# Shaping an antibody against a phage-related protein

Our target is a phage-related protein from Anaerospora.

Target sequence: MIIETFIWNYKGECEKGTEFANRVIQFESSKKQIQKIAMTPQVQWKFQLAGLNEDRLELEAFFDRHYGNADAFYWTDPDGVQQTVRFAQNKLPITLIRELHDPIGYKAEIILEKVV

Starting antibody Fv, with its heavy (HC) and light (LC) chains each numbered sequentially: VH: QVELVQSGAEVKKPGESLKISCKGSGYIFTKYDVGWVRQAPGKGLEWMGIIFVKRDIIRYSPSFQGQVTISADKSISTAYLQWSSLKASDTAMYYCATKRTKNVAFEYWGQGTLVTVSS VL: DIALTQPASVSGSPGQSITISCTGTSSNIGALDFVSWYQQHPGKAPKLMIYDVSNRASGVSNRFSGSKSGNTASLTISGLQAEDEADYYCSSYDVSGRMFVFGGGTKLTVL

In silico complex, binder last:
């Protein structure tokens, strides 16, 4: 099995989110307890891609051969660290930029999640 | 160490055909697209067209549509620019240049092929 | 045909900064952030310096910077050196024509 590398570089900003899966237990005495569920946080990165309409086809093929959010791949994060990630969503939101009715370019919103 | 090596200089007469080549090495050919750029003597750069190599999608500048043919042979990592009937006005330097499918800019350029068309 | 407008020439002294302008329209520079700058020395192929308005290509000195405002892009070269003497071309993608476009070129002279 060959693990591929996500080669597209984001445009503008890359948002990094970190979230711990904790559970809140609320008691009637106004006391509460925080239960730790995971030992490491869930990490996601959100960014945009843009390019020519013809170049969009390879991005779509990459998403398809990874079965959407199923298969992992490598990606170099903004700190230069190679991460093992997958698409966070089972869909690829692509907006076609049009002149009249002809697509001339695309934008895509990418959310990658770290594989633990 | 991406490299584009173009075929050698050509001296032709009007009406003759010509096919010039651009061979890529040091990268996976189908992950890049190949554009062709003309520079007439003493003039600026003119974009002629591009082949999106993996899927064989070809786009021409309106100024060159119907005047040249762009193609590629993936098996030998080579792109081509062809004329069926050269004109004296085709005298120019011709560059091939590549871009990655994720980019809109031409990162690597060939050394150029000088085409001289004279009677 | 659609072309981007550049000054024919600019000059500067070693150590100074210069700026080369590149003016297009709302269908190219003003439409998308696809602005590139190429350097060409006499007898040589063009070399990519700046892409996507402001990103330096690999191996390009931080003395080169790019920006855009509205329909005008700018290349700034700080700390001017003799080897910066060359022709400079801007490039963009015109959405109306579905074509890459170049400026007419600017000859930079270092005095």
């Amino acid at each position: 099995m060959i693990i591929e590398t996500f080669i597209w570089n984001y445009k503008g900003e890359c948002e990094k989110g970190t979230e711990f899966a904790n559970r809140v237990i609320q008691f009637e005495s106004s006391k509460k307890q925080i239960q730790k569920i995971a030992m490491t946080p869930q990490v996601q990165w959100k960014f945009q891609l843009a390019g020519l309409n013809e170049d969009r086809l390879e991005l779509e093929a990459f998403f398809d051969r990874h079965y959407g959010n199923a298969d992992a791949f490598y990606w170099t994060d903004p700190d230069g660290v190679q991460q093992t990630v997958r698409f966070a969503q089972n869909k690829l939101p692509i907006t076609l930029i049009r002149e009249l009715h002809d697509p001339i370019g695309y934008k895509a919103e990418i959310i990658l999640e770290k594989v633990v | 160490q991406v490299e584009l090596v173009q075929s050698g200089a050509e001296v032709k007469k009007p009406g003759e055909s010509l096919k010039i080549s651009c061979k890529g090495s040091g990268y996976i050919f189908t992950k890049y697209d190949v554009g062709w750029v003309r520079q007439a003597p003493g003039k600026g750069l003119e974009w002629m067209g591009i082949i999106f190599v993996k899927r064989d999608i070809i786009r021409y500048s309106p100024s060159f549509q119907g005047q040249v043919t762009i193609s590629a042979d993936k098996s030998i990592s080579t792109a081509y620019l062809q004329w069926s009937s050269l004109k004296a006005s085709d005298t120019a330097m011709y560059y091939c240049a590549t871009k990655r499918t994720k980019n809109v800019a031409f990162e690597y350029w060939g050394q150029g092929t000088l085409v001289t068309v004279s009677s | 045909d659609i072309a981007l407008t550049q000054p024919a020439s600019v000059s500067g002294s070693p150590g100074q900064s210069i700026t080369i302008s590149c003016t297009g329209t709302s269908s190219n520079i003003g439409a998308l952030d696809f602005v590139s700058w190429y350097q060409q020395h006499p007898g040589k192929a063009p070399k990519l310096m700046i892409y996507d308005v402001s990103n330096r290509a690999s191996g390009v000195s931080n003395r080169f910077s790019g920006s855009k405002s509205g329909n005008t892009a700018s290349l700034t070269i700080s700390g001017l050196q003799a080897e910066d003497e060359a022709d400079y071309y801007c490039s963009s993608y015109d959405v109306s024509g579905r074509m890459f476009v170049f400026g007419g070129g600017t000859k930079l002279t270092v005095l």

However plausible they seem, all the structures and binding effects here are predictions, not measurements.

## Variant 1

We begin with glycine in place of HC Lys102, which rests against target Ile7 and Trp8. Once this substitution is made, the binder is predicted to grip far more tightly than the starting design. The glycine backbone hydrogen-bonds to target Asp55, while HC Thr101 reaches target Trp8 and Glu58. Shedding the side chain probably lets the loop settle closer. This becomes the current lead.

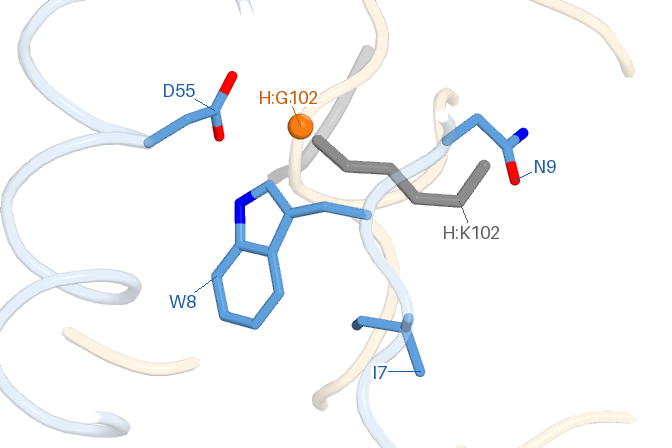
Glycine (orange) in place of HC Lys102 (gray), with target Ile7, Trp8, Asn9 and Asp55 in blue. In every panel, a dashed line is a polar contact in that particular model; only those that persist from model to model count as bonds in the text.

## Variant 2

Now take glutamate in place of HC Phe52, which lies against target Leu52 and Glu54. Applied to the current lead, it strongly disfavors predicted binding. No reliable pose emerges, but an acid presumably sits poorly between a leucine and another acid.

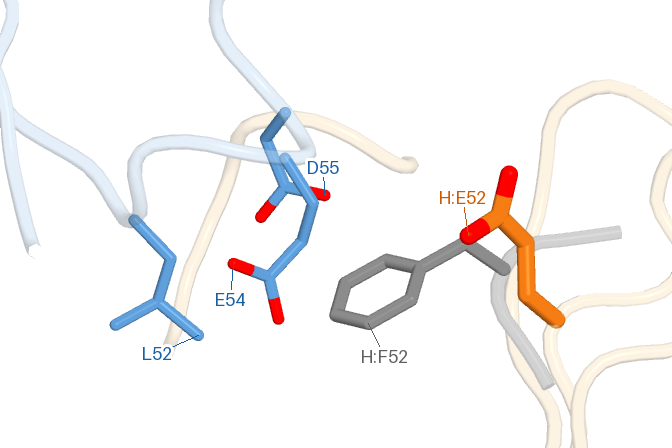
Glutamate in place of HC Phe52, near target Leu52, Glu54 and Asp55.

## Variant 3

Here we have aspartate in place of HC Phe52, proline in place of HC Arg100 and aspartate in place of LC Arg98. The originals touch, respectively, target Leu52 and Glu54; Ile7; and Pro103 and Ile104. Together, the substitutions give a severely compromised predicted affinity. The complex cannot be placed with confidence, though adding acids near an acidic surface may contribute.

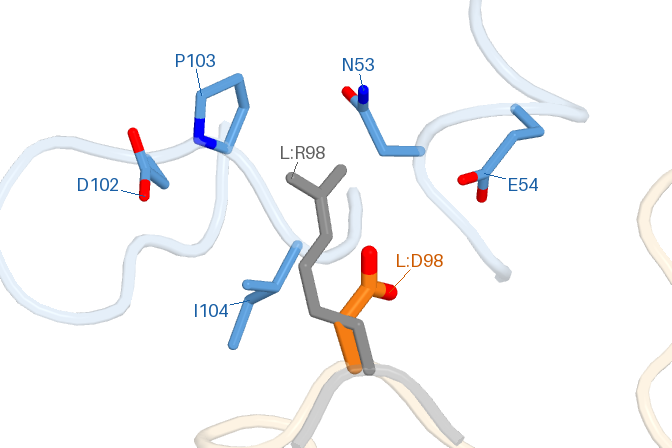
Aspartate in place of LC Arg98, overlaid on the current lead's pose, near target Asp102, Pro103 and Ile104.

## Variant 4

Consider valine in place of LC Phe34, arginine in place of LC Tyr93 and lysine in place of LC Arg98. The two rings cover target Ala50 through Leu52, and the original arginine meets target Pro103 and Ile104. According to the structural model, this combination greatly decreases binding. With the pose uncertain, we can only suspect that the nonpolar patch misses its aromatic cover.

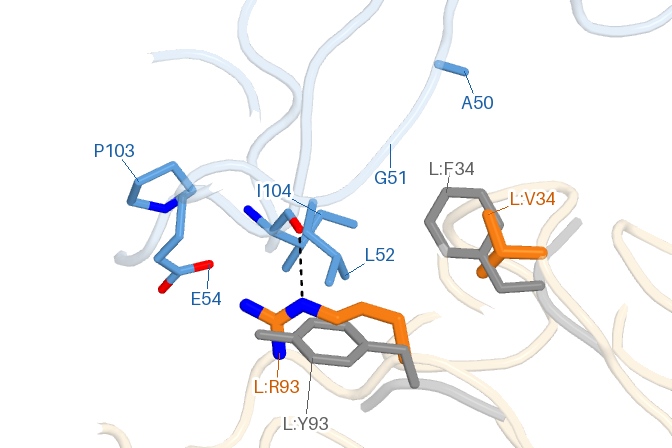
Arginine in place of LC Tyr93 and valine in place of LC Phe34, near target Ala50, Gly51 and Leu52.

## Variant 5

Next come glycine in place of LC Asp52, asparagine in place of LC Ser96 and histidine in place of LC Arg98. On the target, the aspartate pairs with Lys11, the serine grazes Glu99, and the arginine meets Ile104 and hydrogen-bonds to the Pro103 backbone. We expect a far looser grip than the current lead's. Both the salt bridge and the hydrogen bond disappear, and either loss could matter.

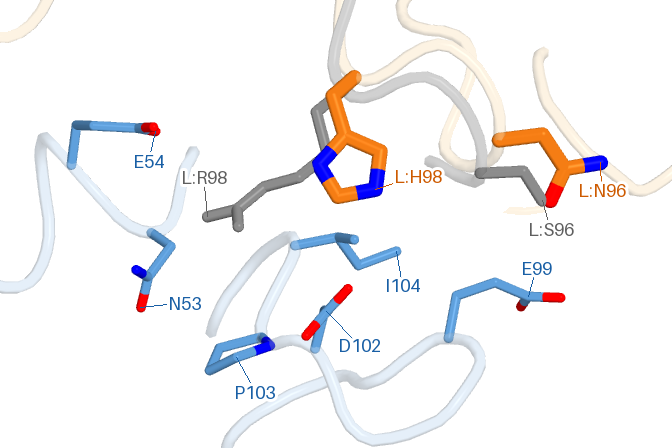
Histidine in place of LC Arg98 and asparagine in place of LC Ser96, near target Glu99, Pro103 and Ile104.

## Variant 6

This variant has tyrosine in place of HC Phe52, isoleucine in place of HC Arg100 and tryptophan in place of LC Asp52. The old target partners are, respectively, Leu52 and Glu54; Ile7; and Lys11. Applied to the current lead, the set disfavors modelled binding. Those partners stay in contact, and LC Asp33 takes over the salt bridge. HC Val104, however, leaves target Leu52, a possible cost.

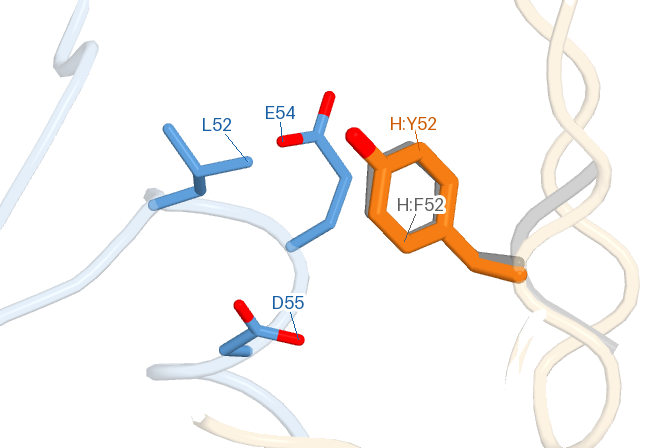
Tyrosine in place of HC Phe52, near target Leu52, Glu54 and Asp55.

## Variant 7

What about aspartate in place of HC Lys31, which leans on target Ile7? Introduced into the binder, it gives an improved predicted affinity. That contact persists, and HC Lys54 gains a salt bridge to target Glu4. Removing a nearby positive charge may help that lysine find its partner. We carry this forward as the current lead.

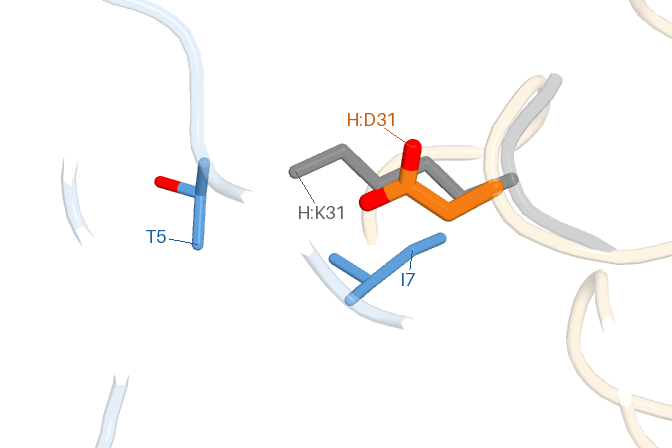
Aspartate in place of HC Lys31, near target Thr5 and Ile7.

## Variant 8

We turn to asparagine in place of HC Thr101, which touches target Ile7, Trp8 and Glu58. According to the model, binding decreases sharply. Asparagine keeps only the isoleucine contact, and bonds to target Glu4 and Asn9 vanish elsewhere. Threonine's compact, branched shape may be what seats this loop.

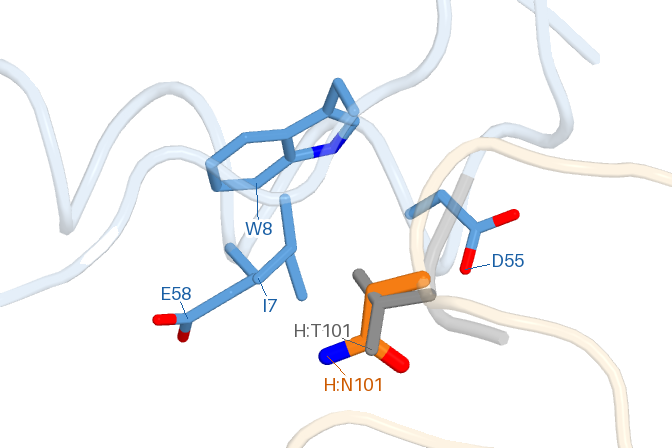
Asparagine in place of HC Thr101, near target Ile7, Trp8 and Glu58.

## Variant 9

Now we have tyrosine in place of HC Arg55, methionine in place of LC Phe34 and leucine in place of LC Phe100. The arginine lies along target Leu57 and pairs with Glu58, while the rings meet target Gly51 and Leu52. With these substitutions, the predicted grip is much looser than the current lead's. Tyrosine trades the salt bridge for a hydrogen bond, methionine keeps its contact, and leucine finds no lasting partner. Lost charge pairing and lost packing may share the blame.

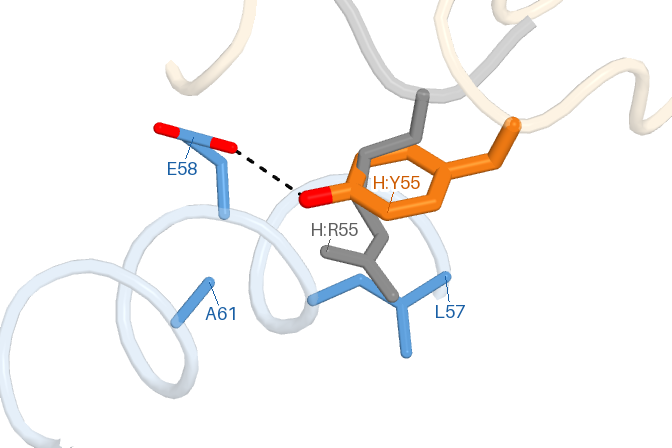
Tyrosine in place of HC Arg55, near target Leu57, Glu58 and Ala61.

## Variant 10

Take histidine in place of LC Phe34, whose ring covers target Gly51. Applied to the current lead, it is predicted to disfavor binding. Yet histidine keeps that contact and adds hydrogen bonds to target Lys11 and the Ala50 backbone. The contacts don't explain the result, though burying a more polar ring may be costly.

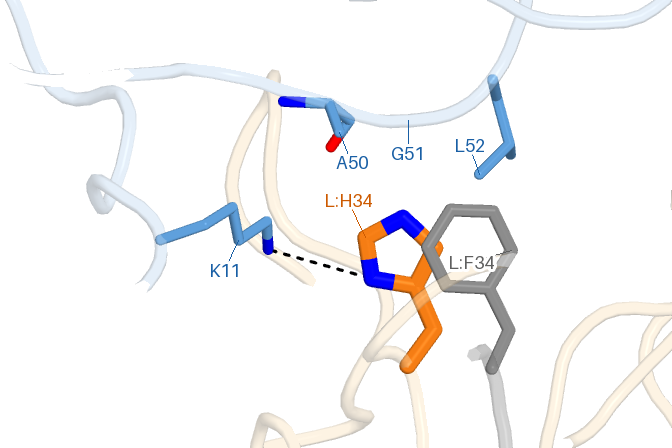
Histidine in place of LC Phe34, near target Lys11, Ala50 and Gly51.

## Variant 11

Here are phenylalanine in place of HC Asp31, lysine in place of HC Arg100 and leucine in place of LC Val95. Both HC residues touch target Ile7, the arginine also bonds to target Asn9, and the valine meets target Ile104. Together, the substitutions give an improved computed affinity. All those contacts survive, and lysine adds a hydrogen bond to the Ile7 backbone. That bond or fuller nonpolar packing could be responsible, but we cannot separate them. All three pass into the current lead.

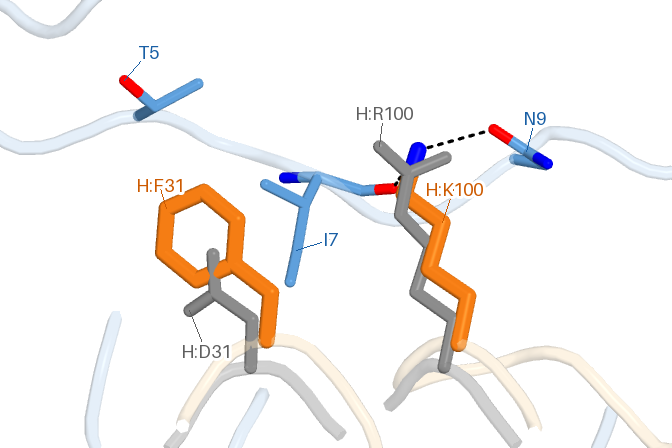
Lysine in place of HC Arg100 and phenylalanine in place of HC Asp31, near target Thr5, Ile7 and Asn9.

## Variant 12

Consider tyrosine in place of HC Phe31, with lysine in place of both HC Arg55 and HC Thr101. The originals contact, respectively, target Ile7; Leu57 and Glu58; and Ile7 and Trp8. In the model, binding decreases. The salt bridge to target Glu58 shifts from HC position 55 to 101, and tyrosine bonds to the backbone of target Thr5. Meanwhile, HC Lys100 loses target Ile7 and HC Lys54 loses target Glu4, which may outweigh the gains.

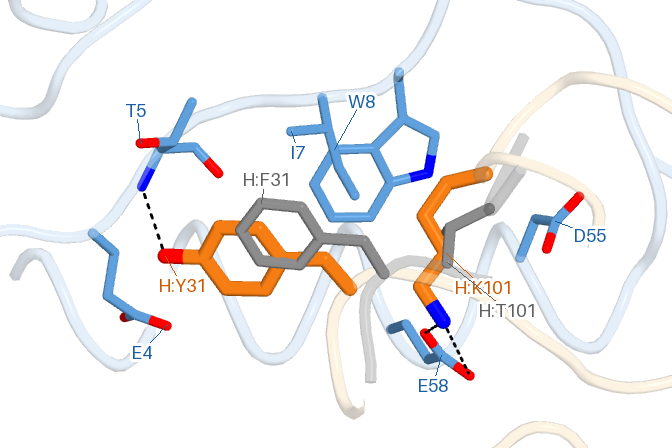
Lysine in place of HC Thr101 and tyrosine in place of HC Phe31, near target Thr5, Ile7, Trp8 and Glu58.

## Variant 13

Next is lysine in place of HC Arg55, with glutamate in place of both LC Asp52 and LC Leu95. The first two originals form salt bridges to target Glu58 and Lys11, and the leucine touches target Ile104. We expect this binder to hold far more loosely than the current lead. LC Glu95 pairs with target Arg98, but both earlier bridges break, suggesting that side-chain geometry matters as well as charge.

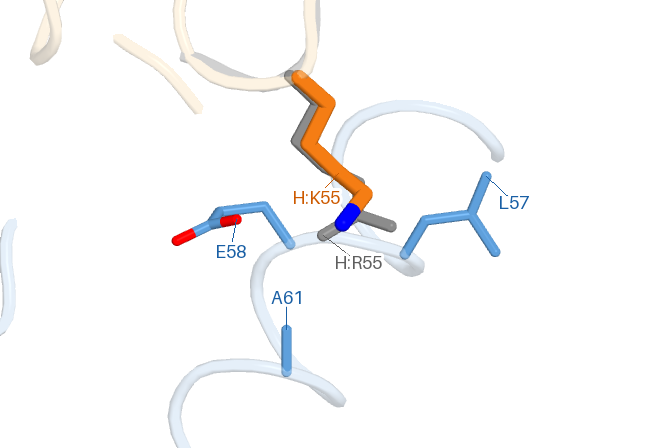
Lysine in place of HC Arg55, near target Leu57, Glu58 and Ala61.

## Variant 14

Now take phenylalanine in place of HC Thr101, which sits against target Ile7 and Trp8. Applied to the current lead, it strongly disfavors predicted binding. The ring additionally reaches target Asp55 and Glu58, but HC Lys100 lets go of target Ile7, and HC Lys54 of target Glu4. The extra bulk probably displaces its neighbours.

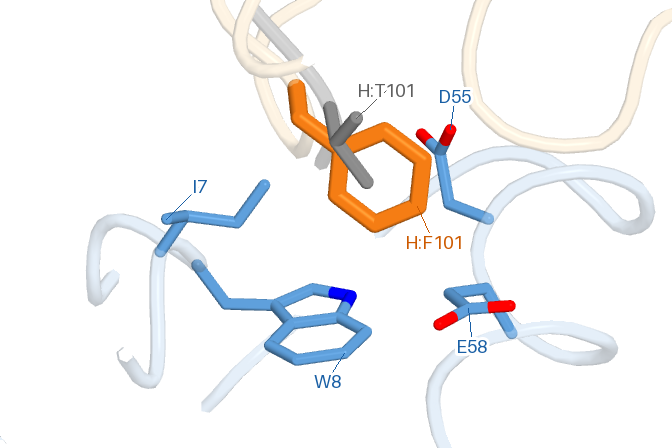
Phenylalanine in place of HC Thr101, near target Ile7, Trp8, Asp55 and Glu58.

## What this target wants

Variant 11 is the best overall, with predicted binding far better than the starting design's. It carries HC Phe31, HC Lys100, HC Gly102 and LC Leu95.

Its sequence: VH: QVELVQSGAEVKKPGESLKISCKGSGYIFTFYDVGWVRQAPGKGLEWMGIIFVKRDIIRYSPSFQGQVTISADKSISTAYLQWSSLKASDTAMYYCATKKTGNVAFEYWGQGTLVTVSS VL: DIALTQPASVSGSPGQSITISCTGTSSNIGALDFVSWYQQHPGKAPKLMIYDVSNRASGVSNRFSGSKSGNTASLTISGLQAEDEADYYCSSYDLSGRMFVFGGGTKLTVL

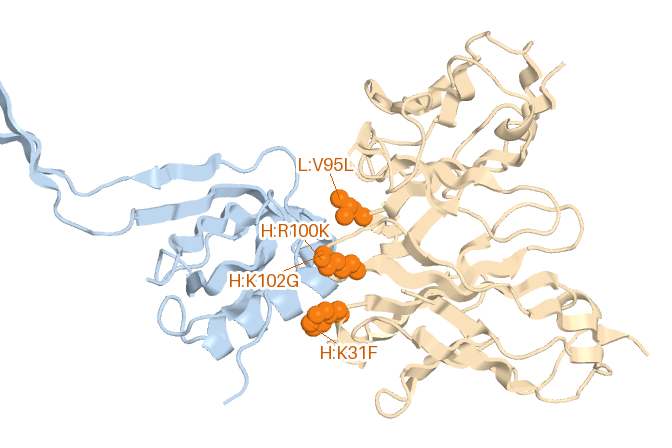
The final complex, with the target pale blue, the binder pale orange and side chains that differ from the start as orange spheres.

Facing the target's acidic helix, the predictions favor positive side chains: HC Arg59 for target Glu54, HC Lys99 for target Asp55, and HC Lys54 and Arg55 for target Glu58. They also favor glycine at HC 102 and threonine at HC 101, where every replacement tried belongs to a poorer variant.

Over target Ala50 through Leu52, they favor keeping the rings of HC Phe52 and of LC Phe34, Tyr93 and Phe100, although only the first two are tested alone. Combined substitutions also support HC Phe31 and Lys100 at target Ile7, LC Leu95 at target Ile104, and LC Asp52 opposite target Lys11.

The predictions argue against acids at HC 52, histidine at LC 34 and bulk at HC 101, and against adding contacts at the expense of those the neighbours already make.